Scientist: What is the target?

Colleague: It is a SUKH-3 immunity protein from Streptomycetaceae, possibly a single domain of it.

Scientist: These are the sequences.

Target: MGASGWDYSVPYQEDLVGAFDALRRKVFAARDYYWGPGGDWRPEEERLPWPETEEELWEHELVQHDGTHSILDIFRIIGPDEEPDYSTMKQVTEEEALRVLGTRKLSRAHVPRFEEFDHWRWYGRCAVLHDDQGEPQEIYFWGFSGD

Starting binder: SRREELEAYARYLEEELPTGSERLPRVFGKLIAQIKEYGRVVEENGGDLSAPPVAASARRLEQHYKSYVMLKKRLPLFARLYVETLEELAELDQ

What is the site like?

Colleague: The target presents aromatic residues, including Trp58, His65, Phe75, Tyr86 and Trp122, among charged ones such as Asp21, Glu61, Arg76, Glu82, Asp85 and Arg121. The binder meets them with two helices. All structures and binding changes here come from computation, with no measurement to confirm them.

Scientist: The first trial mutates the binder with p.Arg23Gln. What happens?

Colleague: Predicted affinity increases. In the first helix, Arg23 forms a salt bridge with target Asp85 and lies against target Tyr86. Glutamine keeps only the ring contact, but binder Lys30 picks up Asp85 and binder Leu71 meets Tyr86. Binder Gln63 loses its contacts with target Asp21 and Phe75. With binder Arg26 and Lys30 available to Asp85, another positive charge may be unnecessary. This becomes the parent sequence, on which later mutations build.

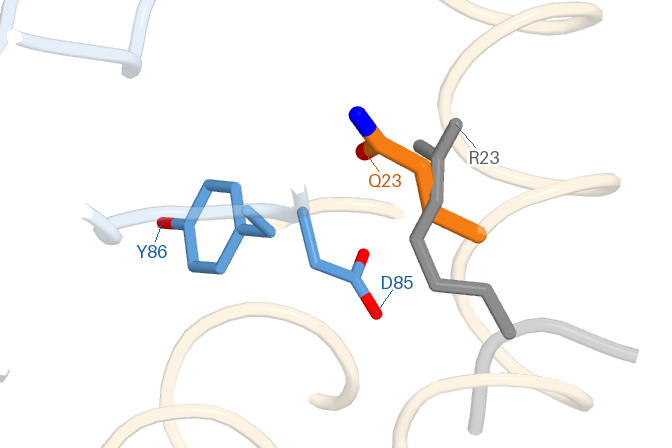
The p.Arg23Gln mutation beside target Asp85 and Tyr86, with the old side chain gray, the new one orange and target residues blue. Only one of the repeated predictions is pictured each time, with dashes for its possible hydrogen bonds; the text follows the consensus of the predictions, so the two can differ.

Scientist: What about p.Leu71Phe, in the second helix?

Colleague: It is expected to hurt badly. Leucine rests against target Tyr86, whereas the phenylalanine variant cannot be placed reliably on the target. A rigid ring may be too bulky here. Leucine stays.

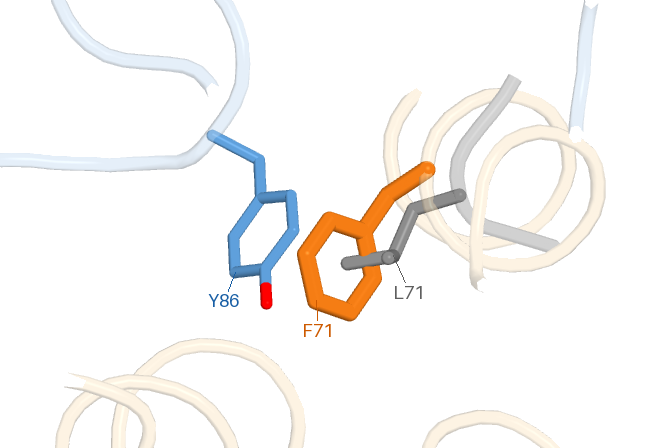
The p.Leu71Phe mutation with target Tyr86.

Scientist: And p.Glu16Asn/p.Met70Gln?

Colleague: Predicted affinity decreases sharply, so both are dropped. Binder Glu16 only grazes target Arg121, while Met70 lies against target Trp58, Phe75 and Tyr86. The variant has no dependable binding position. A polar amide may suit that aromatic patch poorly, but either mutation could be responsible.

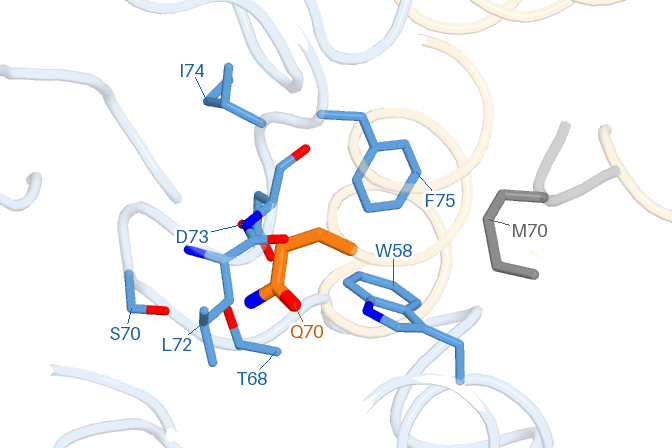
The p.Met70Gln mutation, laid onto the earlier pose, with target residues including Trp58 and Phe75.

Scientist: How does p.Gln23Met/p.Val27Thr fare?

Colleague: The pair is expected to hurt. Methionine keeps the contact with target Tyr86 and adds Asp85. Threonine hydrogen-bonds to Asp85, which valine only brushes, and binder Glu16 gains a hydrogen bond to Tyr86. However, binder Arg74 stops resting against target Gln64. New hydrogen bonds need not repay the cost of shedding water, though the cause here is unclear. The parent sequence stands.

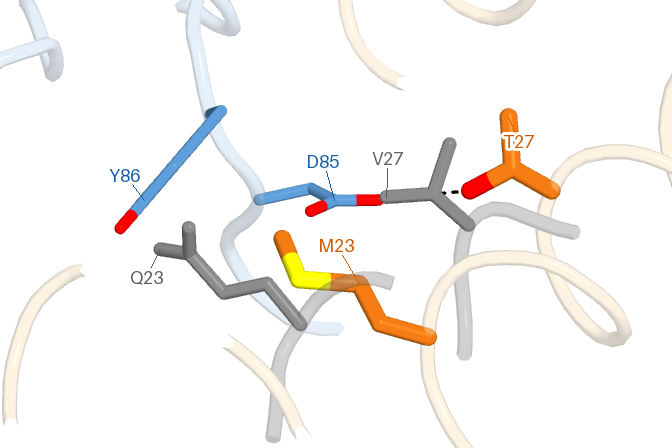
The p.Gln23Met/p.Val27Thr mutations with target Asp85 and Tyr86.

Scientist: What does p.Tyr9Leu/p.Leu13Ser do?

Colleague: It brings a large decrease in predicted affinity and is discarded. Binder Tyr9 both stacks against target His65 and hydrogen-bonds to it; leucine hardly reaches it. Ser13 loses Leu13's faint touch on the same histidine. New contacts elsewhere, including a salt bridge from binder Glu15 to target Arg121, do not compensate. Losing the tyrosine is a plausible cause, though serine could also weaken the first helix.

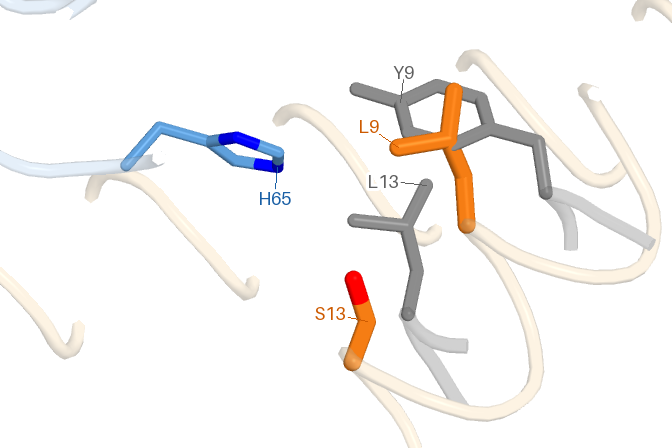
The p.Tyr9Leu/p.Leu13Ser mutations with target His65.

Scientist: Next is p.Gln63Trp/p.Lys73Phe.

Colleague: That is expected to hurt severely. In the second helix, Gln63 sits against target Arg76, and Lys73 against target Gln64. With both replaced, the modelled arrangement becomes uncertain. Large rings may fit poorly where flexible polar side chains lie, but the pair cannot be separated. Neither is kept.

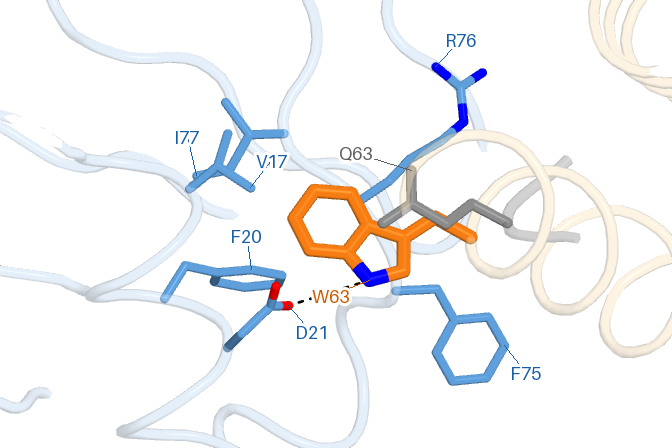
The p.Gln63Trp mutation with target residues including Asp21, Phe75 and Arg76.

Scientist: What comes of p.Tyr12Trp?

Colleague: Predicted affinity is essentially unchanged. Tyrosine lies along target Arg121, and tryptophan keeps that contact while reaching target His65. Meanwhile, binder His64 loses its hydrogen bond to target Arg76. Either ring seems acceptable, and the parent sequence retains tyrosine.

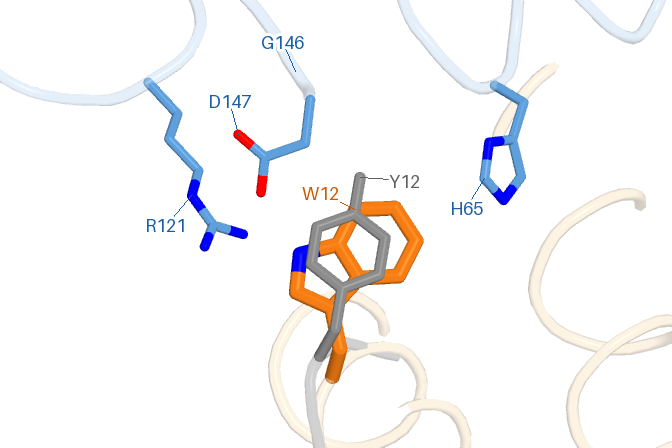
The p.Tyr12Trp mutation with target residues including His65 and Arg121.

Scientist: And p.Phe78Asn/p.Arg80Lys?

Colleague: Predicted affinity decreases steeply, and the pair is set aside. Binder Phe78 leans on target His65, and Arg80 forms a salt bridge with target Glu61. No trustworthy pose emerges for the variant. Asparagine gives up the aromatic surface, while lysine keeps the charge but changes its reach and geometry; either could matter.

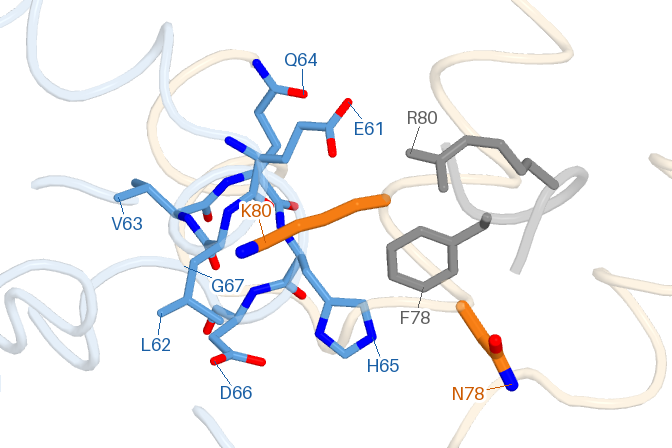
The p.Phe78Asn/p.Arg80Lys mutations, laid onto the earlier pose, with target residues including Glu61 and His65.

Scientist: What about p.Glu16Gln?

Colleague: It is expected to hurt greatly, so glutamate stays. Glu16 has only a glancing contact with target Arg121, yet the glutamine variant finds no reliable placement. The negative charge may matter, which would also fit the earlier asparagine variant, but so light a contact does not explain the size of the effect.

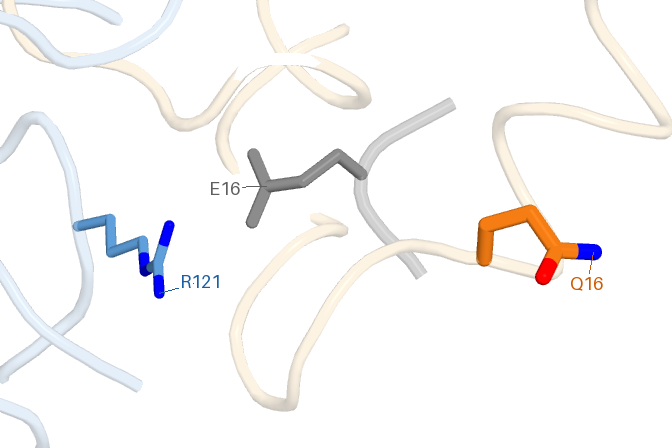
The p.Glu16Gln mutation, laid onto the earlier pose, with target Arg121.

Scientist: How does p.Leu77Tyr turn out?

Colleague: There is a large decrease in predicted affinity. Leucine nestles against target Glu61, Gln64 and His65. Tyrosine keeps Glu61 and His65 but loses Gln64, as does binder Arg74, although binder Lys30 gains packing against target Glu82. The longer, flat side chain may disturb the fit around Gln64. Leucine remains.

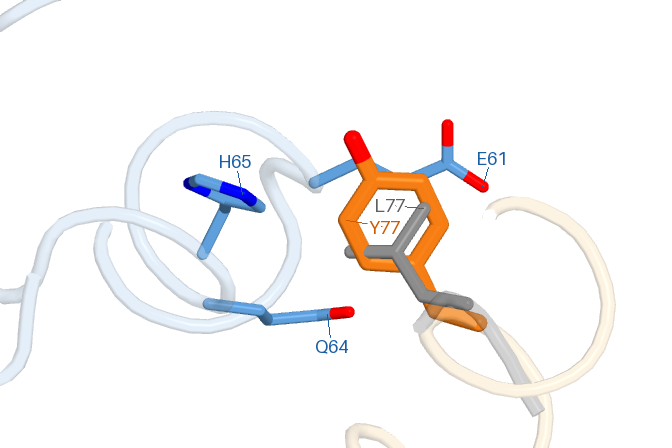
The p.Leu77Tyr mutation with target Glu61, Gln64 and His65.

Scientist: Now p.Lys66Met/p.Ser67Ala?

Colleague: These are expected to help, and both enter the parent sequence. Lys66 lies against target Phe75; methionine keeps that contact and adds target Trp58. Ser67 skims target Phe75, Tyr86 and Ser87, and alanine still skims the rings. Binder Gln63 also regains its hydrogen bond to target Asp21 and its contact with Phe75. Nonpolar side chains probably suit this aromatic surface, and alanine favors a helix, but neither mutation can take the credit alone.

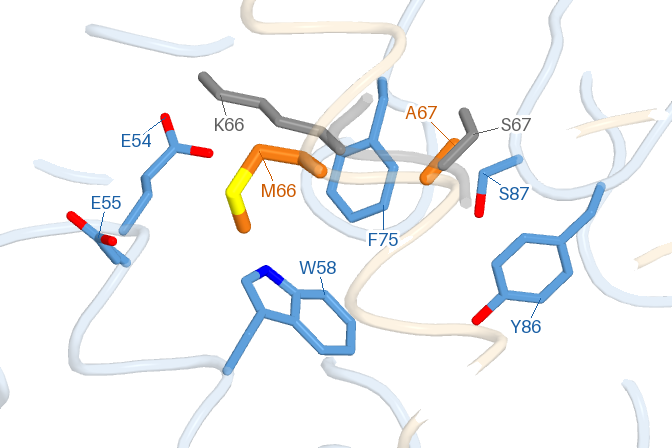
The p.Lys66Met/p.Ser67Ala mutations with target residues including Trp58, Phe75 and Tyr86.

Scientist: What happens with p.Met70Val?

Colleague: Predicted affinity increases, and valine is carried forward. Methionine spreads across target Trp58, Gln64, Phe75, Tyr86 and Trp122, while valine meets just Trp58 and Phe75. A salt bridge between binder Glu16 and target Arg121, present in the parent sequence, also disappears. The contacts alone do not explain the gain. Perhaps a compact hydrophobic side chain fits these rings with less strain and less loss of flexibility.

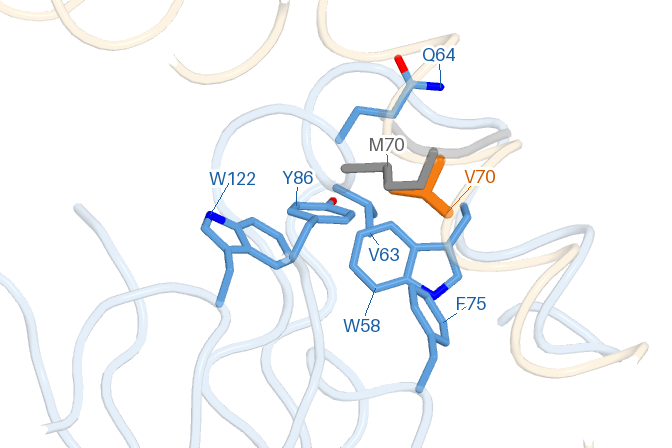
The p.Met70Val mutation with target residues including Trp58, Phe75, Tyr86 and Trp122.

Scientist: And p.Leu71Phe on this parent sequence?

Colleague: Again it is expected to hurt badly, and it is not kept. This time phenylalanine is modelled against target Tyr86, like leucine, but binder Arg26 loses its packing against target Asp85 and binder Met66 loses target Trp58. The ring may push neighboring parts of the interface apart.

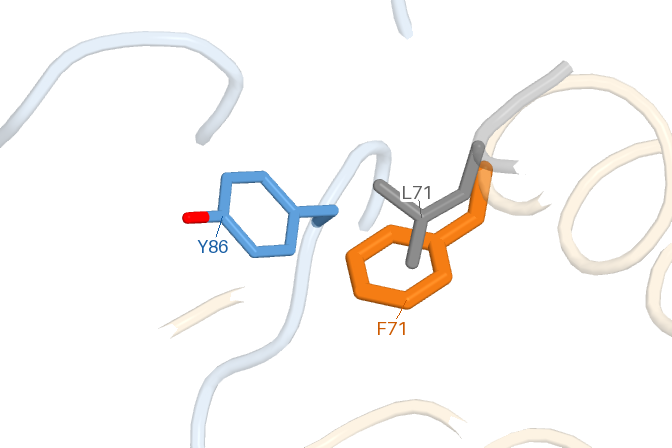
The p.Leu71Phe mutation with target Tyr86.

Scientist: What does p.Val69Lys do?

Colleague: Predicted affinity stays about level. Valine has no persistent target contact, and lysine only brushes target Glu55. Opposite charges that meet so loosely probably contribute little. The parent sequence keeps valine.

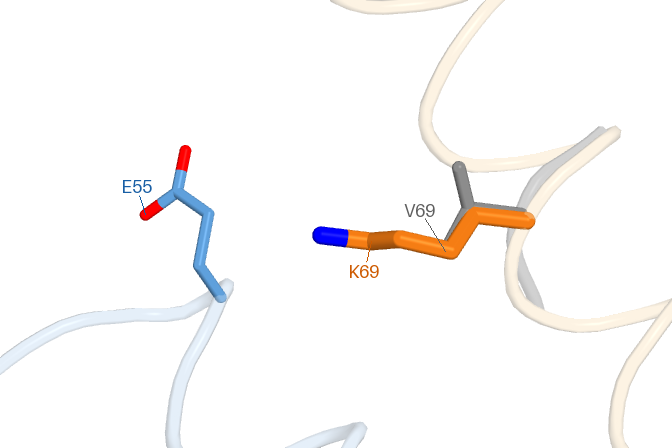
The p.Val69Lys mutation with target Glu55.

Scientist: And p.Lys36Glu?

Colleague: It is expected neither to help nor to hurt, so lysine stays. Neither side chain engages the target steadily, which probably explains why reversing the charge is tolerated. Elsewhere, binder Glu16 gains bonds to target Arg121 and Trp122, binder Ala67 settles against target Tyr86, and binder Arg74 loses packing against target Gln64, with no clear net effect.

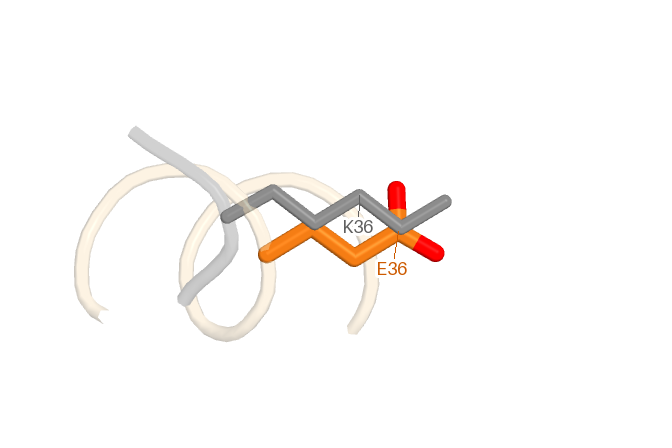
The p.Lys36Glu mutation, with no target residue close enough to be drawn.

Scientist: What about p.Leu71Gly?

Colleague: Predicted affinity decreases greatly, and the mutation is dropped. Without a side chain, the contact with target Tyr86 vanishes, the binder shifts, and its Arg26 no longer lies against target Asp85. Leucine may help seat the binder, and glycine may also loosen the helix.

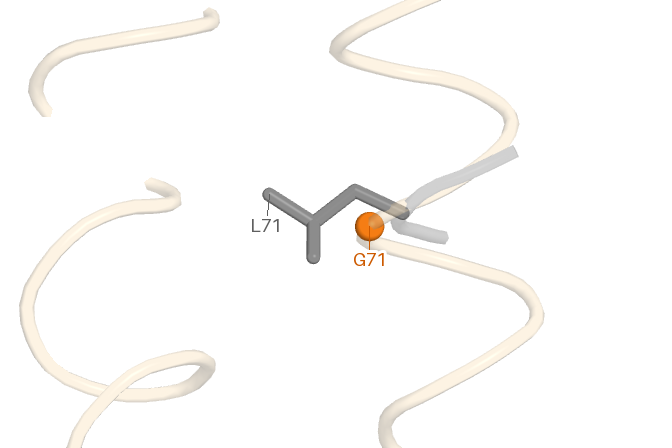
The p.Leu71Gly mutation, with the old binder laid onto the new pose and no target residue close enough to be drawn.

Scientist: And p.Leu71Met?

Colleague: It is expected to hurt, though less than phenylalanine or glycine. Methionine keeps the contact with target Tyr86, and binder Val70 now reaches that ring too, so the contacts do not account for the decrease. Taken together, the variants suggest that leucine's size and branched shape both matter. It stays.

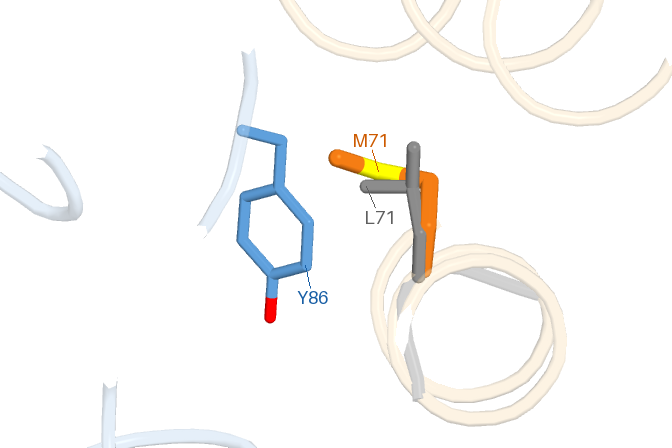
The p.Leu71Met mutation with target Tyr86.

Scientist: Which design is best overall?

Colleague: The one carrying p.Arg23Gln/p.Lys66Met/p.Ser67Ala/p.Met70Val. Its predicted affinity is far above the starting binder's, and its interface is modelled with confidence.

Final binder: SRREELEAYARYLEEELPTGSEQLPRVFGKLIAQIKEYGRVVEENGGDLSAPPVAASARRLEQHYMAYVVLKKRLPLFARLYVETLEELAELDQ

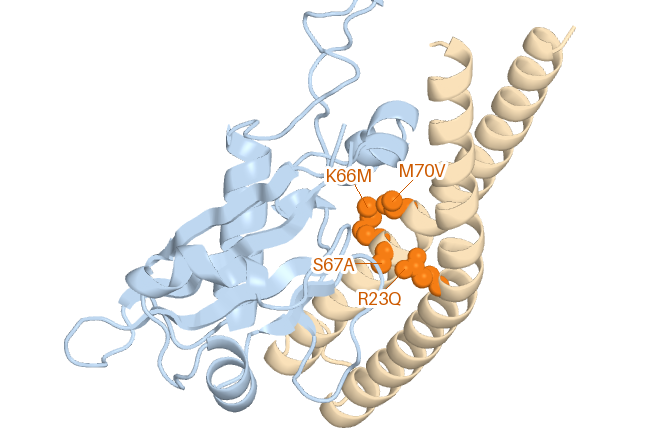
The whole final complex, with the target pale blue, the binder pale orange and side chains that differ from the start as orange spheres.

Scientist: So what does this target want from a binder?

Colleague: The predictions favor modestly sized nonpolar side chains against its aromatic patch: binder Met66, introduced with Ala67, and Val70 against target Trp58 and Phe75, and specifically Leu71 against target Tyr86. Beside that tyrosine, they prefer glutamine to arginine at binder position 23.

Around target His65, they favor keeping binder Leu77, along with Tyr9 and Phe78, although those two are only changed in pairs. Binder position 12 accepts tyrosine or tryptophan against target Arg121, and position 16 appears to need its acid.

The modelled polar contacts join binder Arg26 and Lys30 to target Asp85, Lys30 to target Glu82, Arg59 and Gln63 to target Asp21, His64 to target Arg76, Arg74 to the backbone of target Gln64, and Arg80 to target Glu61. Their individual contributions are untested.

The predictions argue against aromatic rings at binder positions 71 and 77, glycine or methionine at 71, and paired rings at 63 and 73. Charge changes at 36 and 69 offer little. Above all, they favor a close fit over simply adding contacts.